The binder covered a largely helical surface of the lichenan-specific phosphotransferase enzyme IIA component from Bacillota. This surface ran along the target's first helix, from a patch of valine and methionine side chains to a stretch bearing arginine and lysine, and extended onto neighboring helices.

Target sequence: MEILSMEQIVMELVVNGGNARSKAMAAIKAAKGGDFELAKEKIKEANEALNKAHDFQTSLIQKEAAGESLEISLLMVHAQDHLMNAMTVRDLAKEMVSMYEEFRK

Starting minibinder, 87 residues: SNEDLKRLALEEFAGSVKFLVALLVSPRRKHPGISAEEVVKEYKKFAKKVAKSFKLEDNEDAKALIAEGERRLKELLAELDIEMAAQ

Computed backbone of the complex, before any changes:
């Protein structure tokens, strides 16, 4: 039996957000060690995870626009906050990778 | 190093497992017809999928986190069943 679609969507937001955050932090660590090819690969992976999370967000918006009554829970708010934080970390990671690359000049 | 990258992945995975445990108690509270056993089966399915997403499916620390999450989930579901029976 499948868990209700809302719980699945919420979990996917958290998982993909966590993956994106992990990859963004890995990019910083790679750049700190001078491996800029790996750093760029990890940013790409973070972007891919964020794109997957966006698809799940879009499905929620489509359900609401179609007239479905969606409950907002603290678990959903937490999942959304986690995703937004992951996006911020990814953006900062890109800047930090760039900074490490400049420092190597 | 690869160890630092693995540690970062494990930290996020641990958070995801803790969140998954909390998330999966809710369906039973809202839908009492869903058995605790069904919830645990869904937990195992999602936890395996999450481990694969982090590339930790063969990692012993990740397996231990999944097992602990299962144990904790079963405890929460048993507490919920007692609570619901008292009402």
């Amino acid at each position: 039996m499948e868990i209700l679609s809302m719980e699945q969507i919420v979990m996917e937001l958290v998982v993909n957000g966590g993956n994106a955050r992990s990859k963004a932090m890995a990019a910083i660590k790679a750049a700190k060690g001078g491996d800029f090819e790996l750093a760029k690969e990890k940013i790409k992976e973070a972007n891919e995870a964020l794109n997957k999370a966006h698809d799940f967000q879009t499905s929620l918006i489509q359900k609401e626009a179609a007239g479905e009554s969606l409950e907002i829970s603290l678990l959903m708010v937490h999942a959304q906050d986690h995703l937004m934080n992951a996006m911020t970390v990814r953006d900062l990671a890109k800047e930090m990778v760039s900074m490490y690359e400049e420092f190597r000049k | 190093s690869n160890e630092d990258l693995k540690r970062l992945a494990l930290e996020e995975f641990a958070g995801s497992v803790k969140f998954l445990v909390a998330l999966l108690v809710s369906p039973r509270r809202k839908h009492p017809g869903i058995s605790a056993e069904e919830v645990v089966k869904e937990y195992k399915k999602f936890a395996k999928k999450v481990a694969k997403s982090f590339k930790l499916e063969d990692n012993e620390d990740a397996k231990a986190l999944i097992a602990e999450g299962e144990r904790r989930l079963k405890e929460l579901l048993a507490e919920l069943d007692i609570e619901m029976a008292a009402q």

All structures and outcomes described here were computed predictions, and none was measured experimentally. Each trial was compared with the incumbent, the best design up to that point, and its mutations were carried forward only where stated.

## Trial 1: Phe19Ala

Phe19, in the binder's first helix, lay against target Val10, Met11, Val14, Leu75 and His78. Replacing it with alanine reduced predicted binding. The variant could not be placed reliably on the target, probably because a methyl group could not fill the space left by the ring.

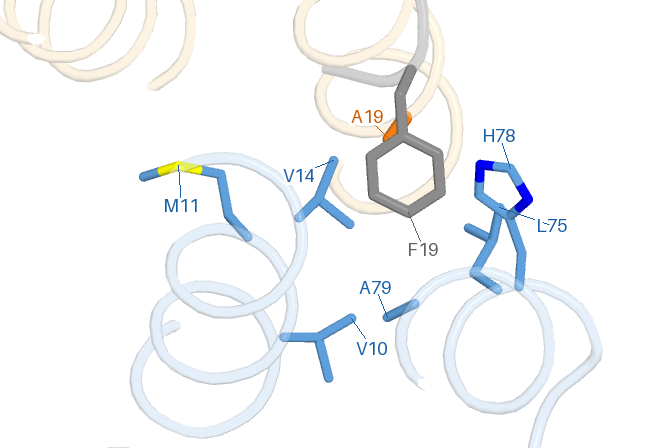
Phe19Ala is shown with the old side chain in gray, the new one in orange, and target residues including Val10, Met11, Val14, Leu75 and His78 in blue. Throughout, dashed lines are the polar contacts of just the one model drawn; some don't hold up in repeat predictions, and the text doesn't count them.

## Trial 2: Ser16Leu

Binder Ser16, one turn earlier, only grazed target Met11, Val14 and Val15. Leucine here was computed to be unfavorable. No dependable bound arrangement emerged, suggesting too little room for leucine despite the nonpolar surroundings.

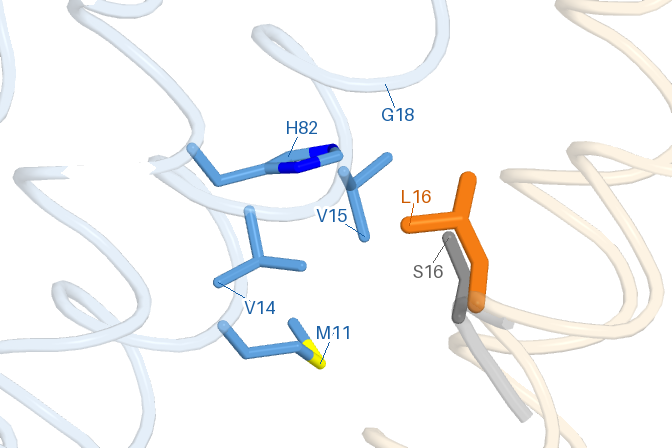
Ser16Leu is shown with target Met11, Val14, Val15, Gly18 and His82.

## Trial 3: Ser53Leu

Ser53, in the binder's second helix, formed a hydrogen bond with target Asn19. The change to leucine was predicted to be damaging. The binder's placement became uncertain, plausibly because a bulky group incapable of that bond had replaced the hydroxyl.

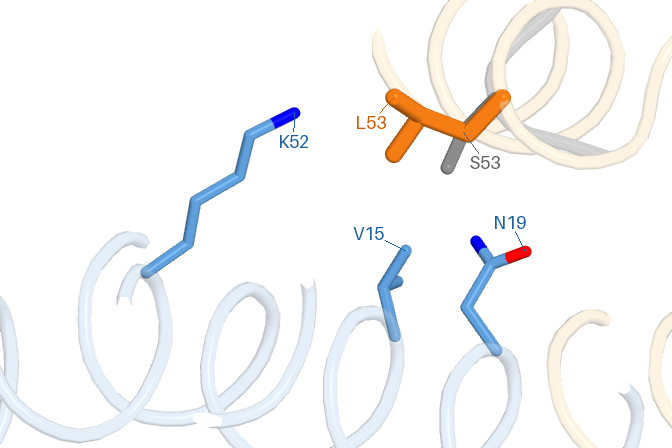
Ser53Leu is overlaid on the earlier design's pose beside target Val15, Asn19 and Lys52.

## Trial 4: Pro27His

Pro27, late in the binder's first helix, rested against target Glu7. With histidine, predicted binding was greatly improved, and this variant became the incumbent. His27 contacted target Ile3, Leu4 and Glu7 and hydrogen-bonded to Glu7. Its longer reach and polar ring likely helped, and removing proline may also have steadied the helix.

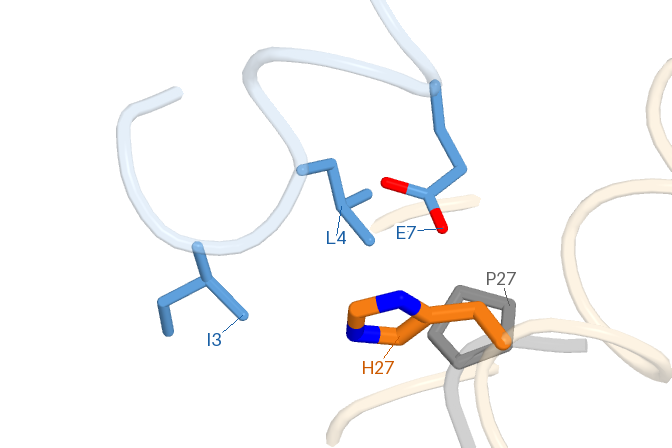
Pro27His is shown with target Ile3, Leu4 and Glu7.

## Trial 5: Glu42Lys

Glu42, in the incumbent's second helix, had no persistent contact with the target. Reversing its charge was computed to be unfavorable. Lys42 only brushed target Glu2, and the contacts did not explain the decline.

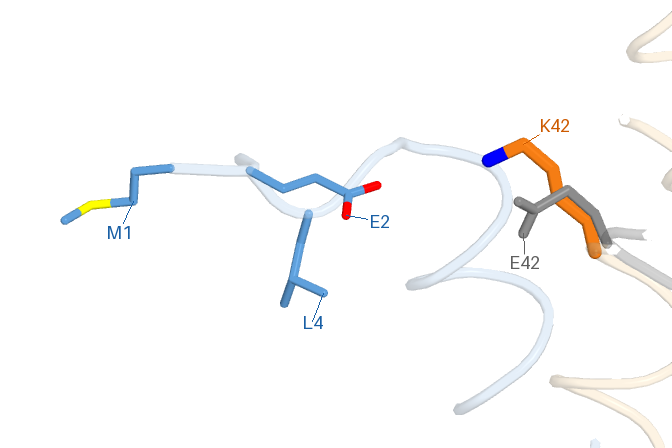
Glu42Lys appears with target Met1, Glu2 and Leu4.

## Trial 6: Leu24Gln

Leu24, in the binder's first helix, did not consistently touch the target. Glutamine in its place sharply reduced predicted binding. The complex was poorly defined, perhaps because leucine had supported the binder's own fold.

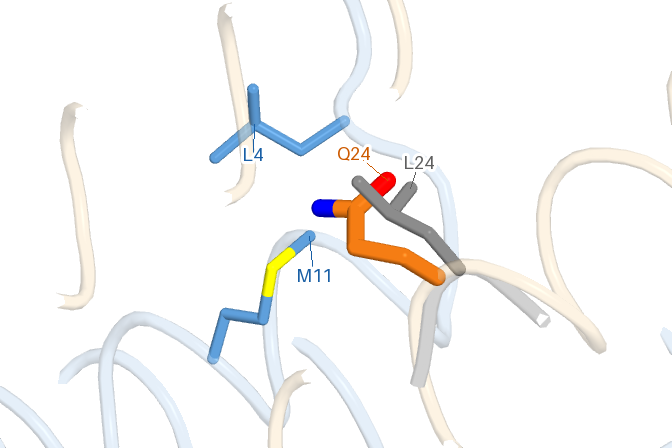
Leu24Gln is shown with target Leu4 and Met11.

## Trial 7: Ala22Leu

Binder Ala22, on the same helix, made marginal contact with target Leu75. Predicted binding was essentially unchanged with leucine, and the incumbent was retained. Leu22 touched the same target residue just as lightly, so the added bulk apparently remained at the edge of the interface.

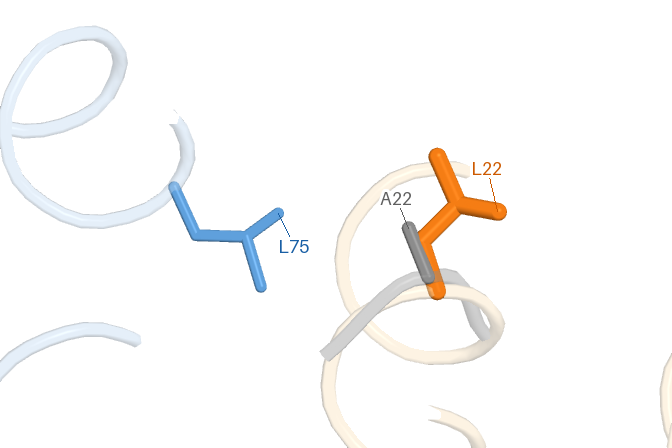
Ala22Leu appears beside target Leu75.

## Trial 8: Leu24Phe

Binder Leu24, which lacked a lasting target contact, was next replaced by phenylalanine. This mutation was predicted to be severely damaging. No reliable placement was found. Since both a polar and an aromatic replacement fared badly, the position may have required leucine's shape as well as its hydrophobicity.

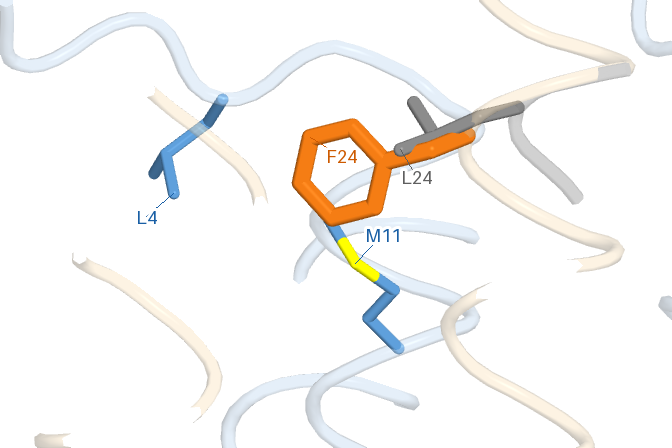
Leu24Phe is shown with target Leu4 and Met11.

## Trial 9: Glu12Val

Glu12, in the binder's first helix, lay against target Gly18, Arg21 and Ser22, with a salt bridge to Arg21 and a hydrogen bond to His82. Valine was computed to be highly unfavorable. The bound arrangement became uncertain, probably because this short, nonpolar side chain could supply neither polar interaction.

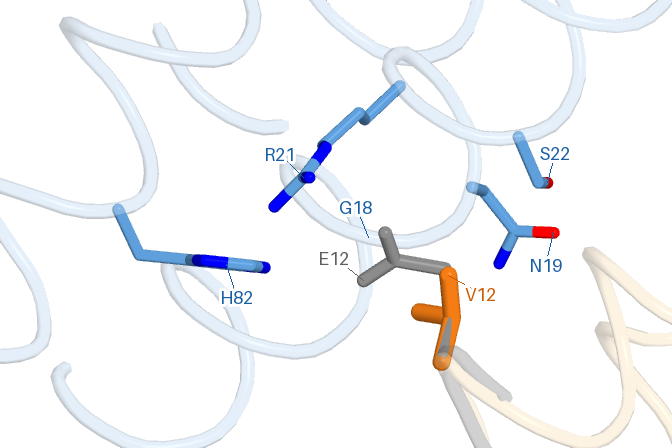
Glu12Val is overlaid on the earlier design's pose near target Gly18, Arg21, Ser22 and His82.

## Trial 10: Leu8Gln

Leu8, early in the binder's first helix, nestled against target Met25, Ala26 and Lys29. Predicted binding was reduced with glutamine. Gln8 only skimmed target Ser22 and Met25, while binder Glu12 lost its packing against target Arg21 and Ser22. The amide likely suited this largely nonpolar patch poorly, loosening the adjacent turn too.

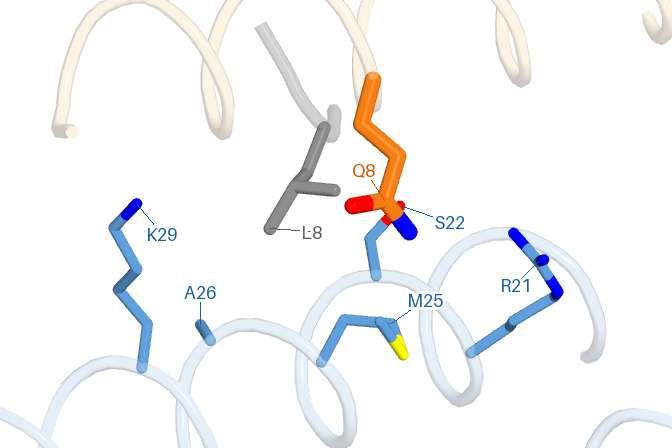
Leu8Gln appears with target Arg21, Ser22, Met25, Ala26 and Lys29.

## Trial 11: Glu12Thr

Threonine replaced binder Glu12, the partner of target Arg21 and His82. The mutation was predicted to be very damaging. As with valine, no well-defined complex formed in the model. A hydroxyl appeared to be no substitute for glutamate's length and negative charge, and both replacements had beta-branched side chains, which tend to destabilize helices.

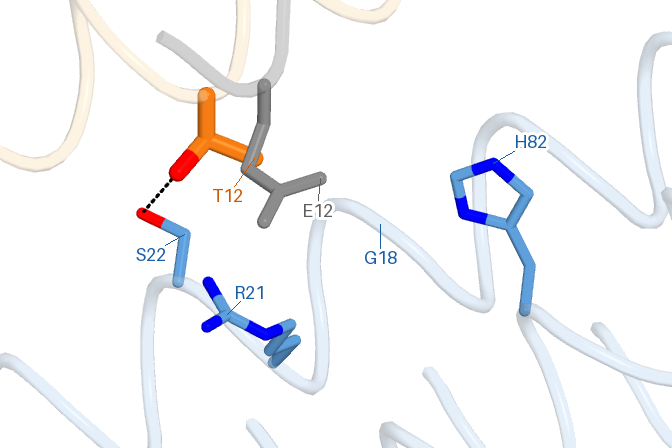
Glu12Thr is shown with target Gly18, Arg21, Ser22 and His82.

## Trial 12: Ala9Thr + Leu20Phe + Ala22Thr

In the binder's first helix, Leu20 rested on target Met11, while Ala9 and Ala22 grazed target Ser22 and Leu75, respectively. Together, the three mutations greatly reduced predicted binding. The variant's position on the target was unresolved. Crowding by phenylalanine or weakening of the helix by the threonines could have contributed, but no single effect was isolated.

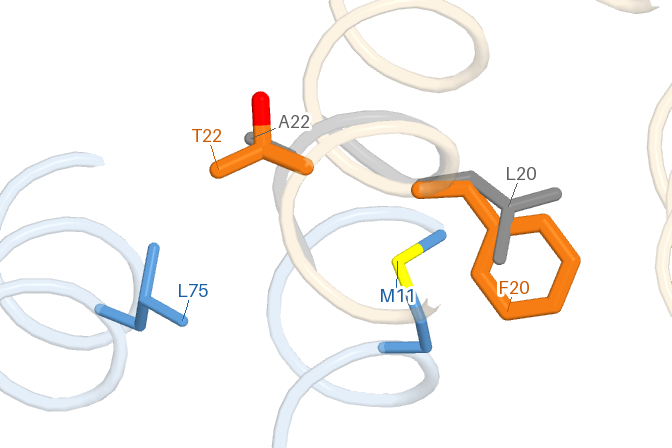
Leu20Phe + Ala22Thr is shown with target Met11 and Leu75.

## Trial 13: Phe46Gln

Phe46, in the incumbent's second helix, contacted target Met11. Glutamine was computed to be favorable and was carried forward alongside His27. Gln46 lay against target Ile3 instead, and the salt bridge between binder Lys30 and target Glu71 disappeared. A flexible side chain may have fitted better near the target's amino terminus, although the contacts offered no clear explanation.

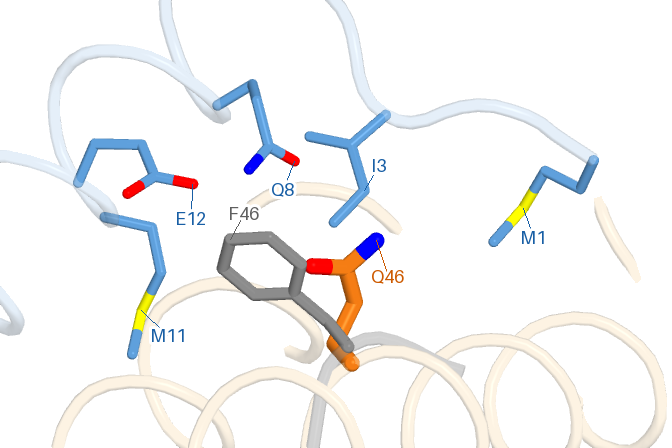
Phe46Gln appears with target Met1, Ile3, Gln8, Met11 and Glu12.

## Trial 14: Leu5Glu + Leu8Phe + Ile34Val

On the binder's first helix, Leu5 touched target Ala26, and Leu8 touched target Met25, Ala26 and Lys29. Ile34, in a binder loop, met target Met1. The combination was predicted to be advantageous, and all three mutations entered the incumbent.

Glu5 formed salt bridges with target Lys23 and Lys42 and packed against Ala26 and Lys42, though it sat near the like-charged target Glu45. Phe8 kept leucine's partners and added target Ser22, whereas Val34 made no persistent contact. Charge pairing and broader aromatic packing were plausible contributors, but their effects could not be separated.

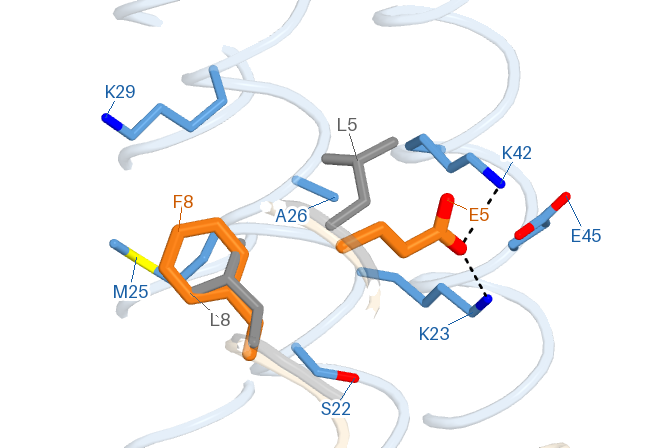
Leu5Glu + Leu8Phe is shown with target Ser22, Lys23, Met25, Ala26, Lys29, Lys42 and Glu45.

## Trial 15: Ala9Ile + Leu20Pro + Leu23Val

Along the binder's first helix, Ala9 brushed target Ser22, Leu20 contacted target Met11, and Leu23 contacted target Glu7 and Met11. This set was computed to be strongly unfavorable.

The new residues kept those contacts, and Val23 added target Val10. Binder Phe8 also reached target Arg21, and Gln46 reached target Met11. However, binder Asp4 lost contact with target Lys29, and Glu5 lost its salt bridge to target Lys23 and its packing against Lys42. A mid-helix proline may have distorted the binder, although it was not tested alone.

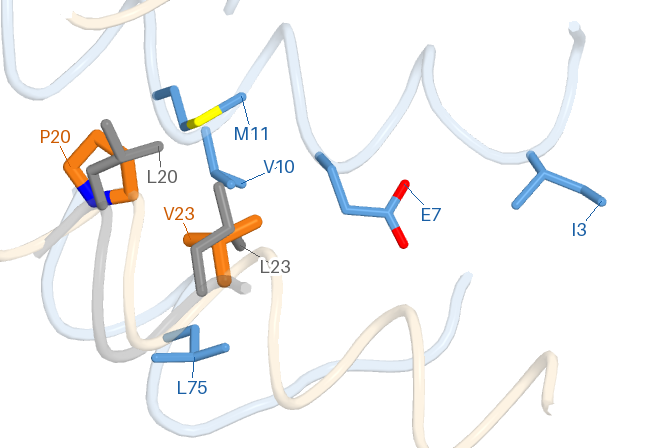
Leu20Pro + Leu23Val appears with target Ile3, Glu7, Val10, Met11 and Leu75.

## Trial 16: Glu5Arg + Glu38Val + Phe54Trp

Binder Glu5 was paired with target Lys23 and Lys42. In the binder's second helix, Glu38 had no regular target partner, and Phe54 covered target Gly18 and Asn19. Predicted binding was much reduced by the three mutations.

Arg5 lost both salt bridges and placed a positive charge near target Lys42, while Val38 remained off the interface. Trp54 added target Val15, and binder Glu12 gained a hydrogen bond to target His82, but Ser53 lost its bond to target Asn19. Charge repulsion and disturbance around Ser53 were both possible causes.

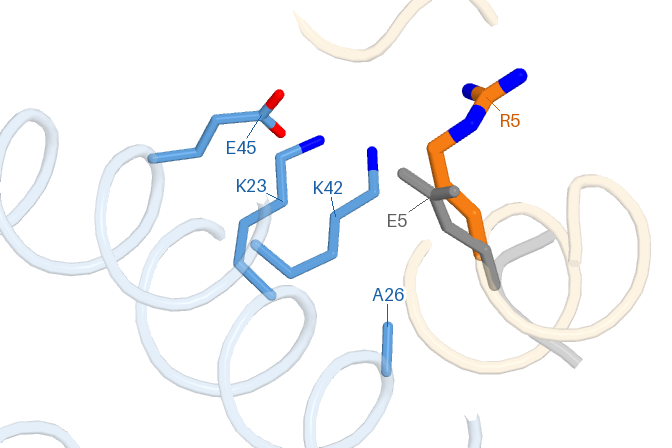
Glu5Arg is shown with target Lys23, Ala26, Lys42 and Glu45.

## The best design and the target's preferences

The best design carried Leu5Glu + Leu8Phe + Pro27His + Ile34Val + Phe46Gln. Its predicted binding was greatly improved over the start, and its interface was modelled with confidence.

Final sequence: SNEDEKRFALEEFAGSVKFLVALLVSHRRKHPGVSAEEVVKEYKKQAKKVAKSFKLEDNEDAKALIAEGERRLKELLAELDIEMAAQ

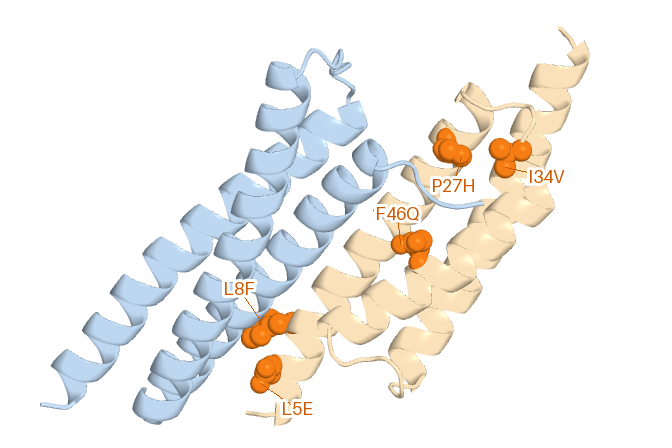
The final complex is shown with the target in pale blue, the binder in pale orange, and side chains that differ from the start as orange spheres.

The predictions favored a binder whose first helix matched the changing chemistry along the target. The nonpolar patch around target Met11 suited a large hydrophobic residue at binder position 19, accompanied by Leu20 and Leu23. Polar anchors flanked it: binder Glu12 reached target Arg21, and His27 hydrogen-bonded to target Glu7. Binder position 8 suited leucine or phenylalanine against target Met25 and Ala26, and an acid at position 5 complemented target Lys23 and Lys42, although the evidence for Phe8 and Glu5 came only from combined mutations. On the binder's second helix, glutamine was preferred to phenylalanine at 46, and the small Ser53 bonded to target Asn19, with Val50 and Phe54 packing nearby.

The predictions disfavored shrinking binder Phe19, placing leucine at 16 or 53, introducing glutamine at 8, or using short, uncharged side chains at 12. Combinations containing proline at 20 or arginine at 5 also fared badly. Binder Leu24 was best left in place, even though it made no lasting contact with the target.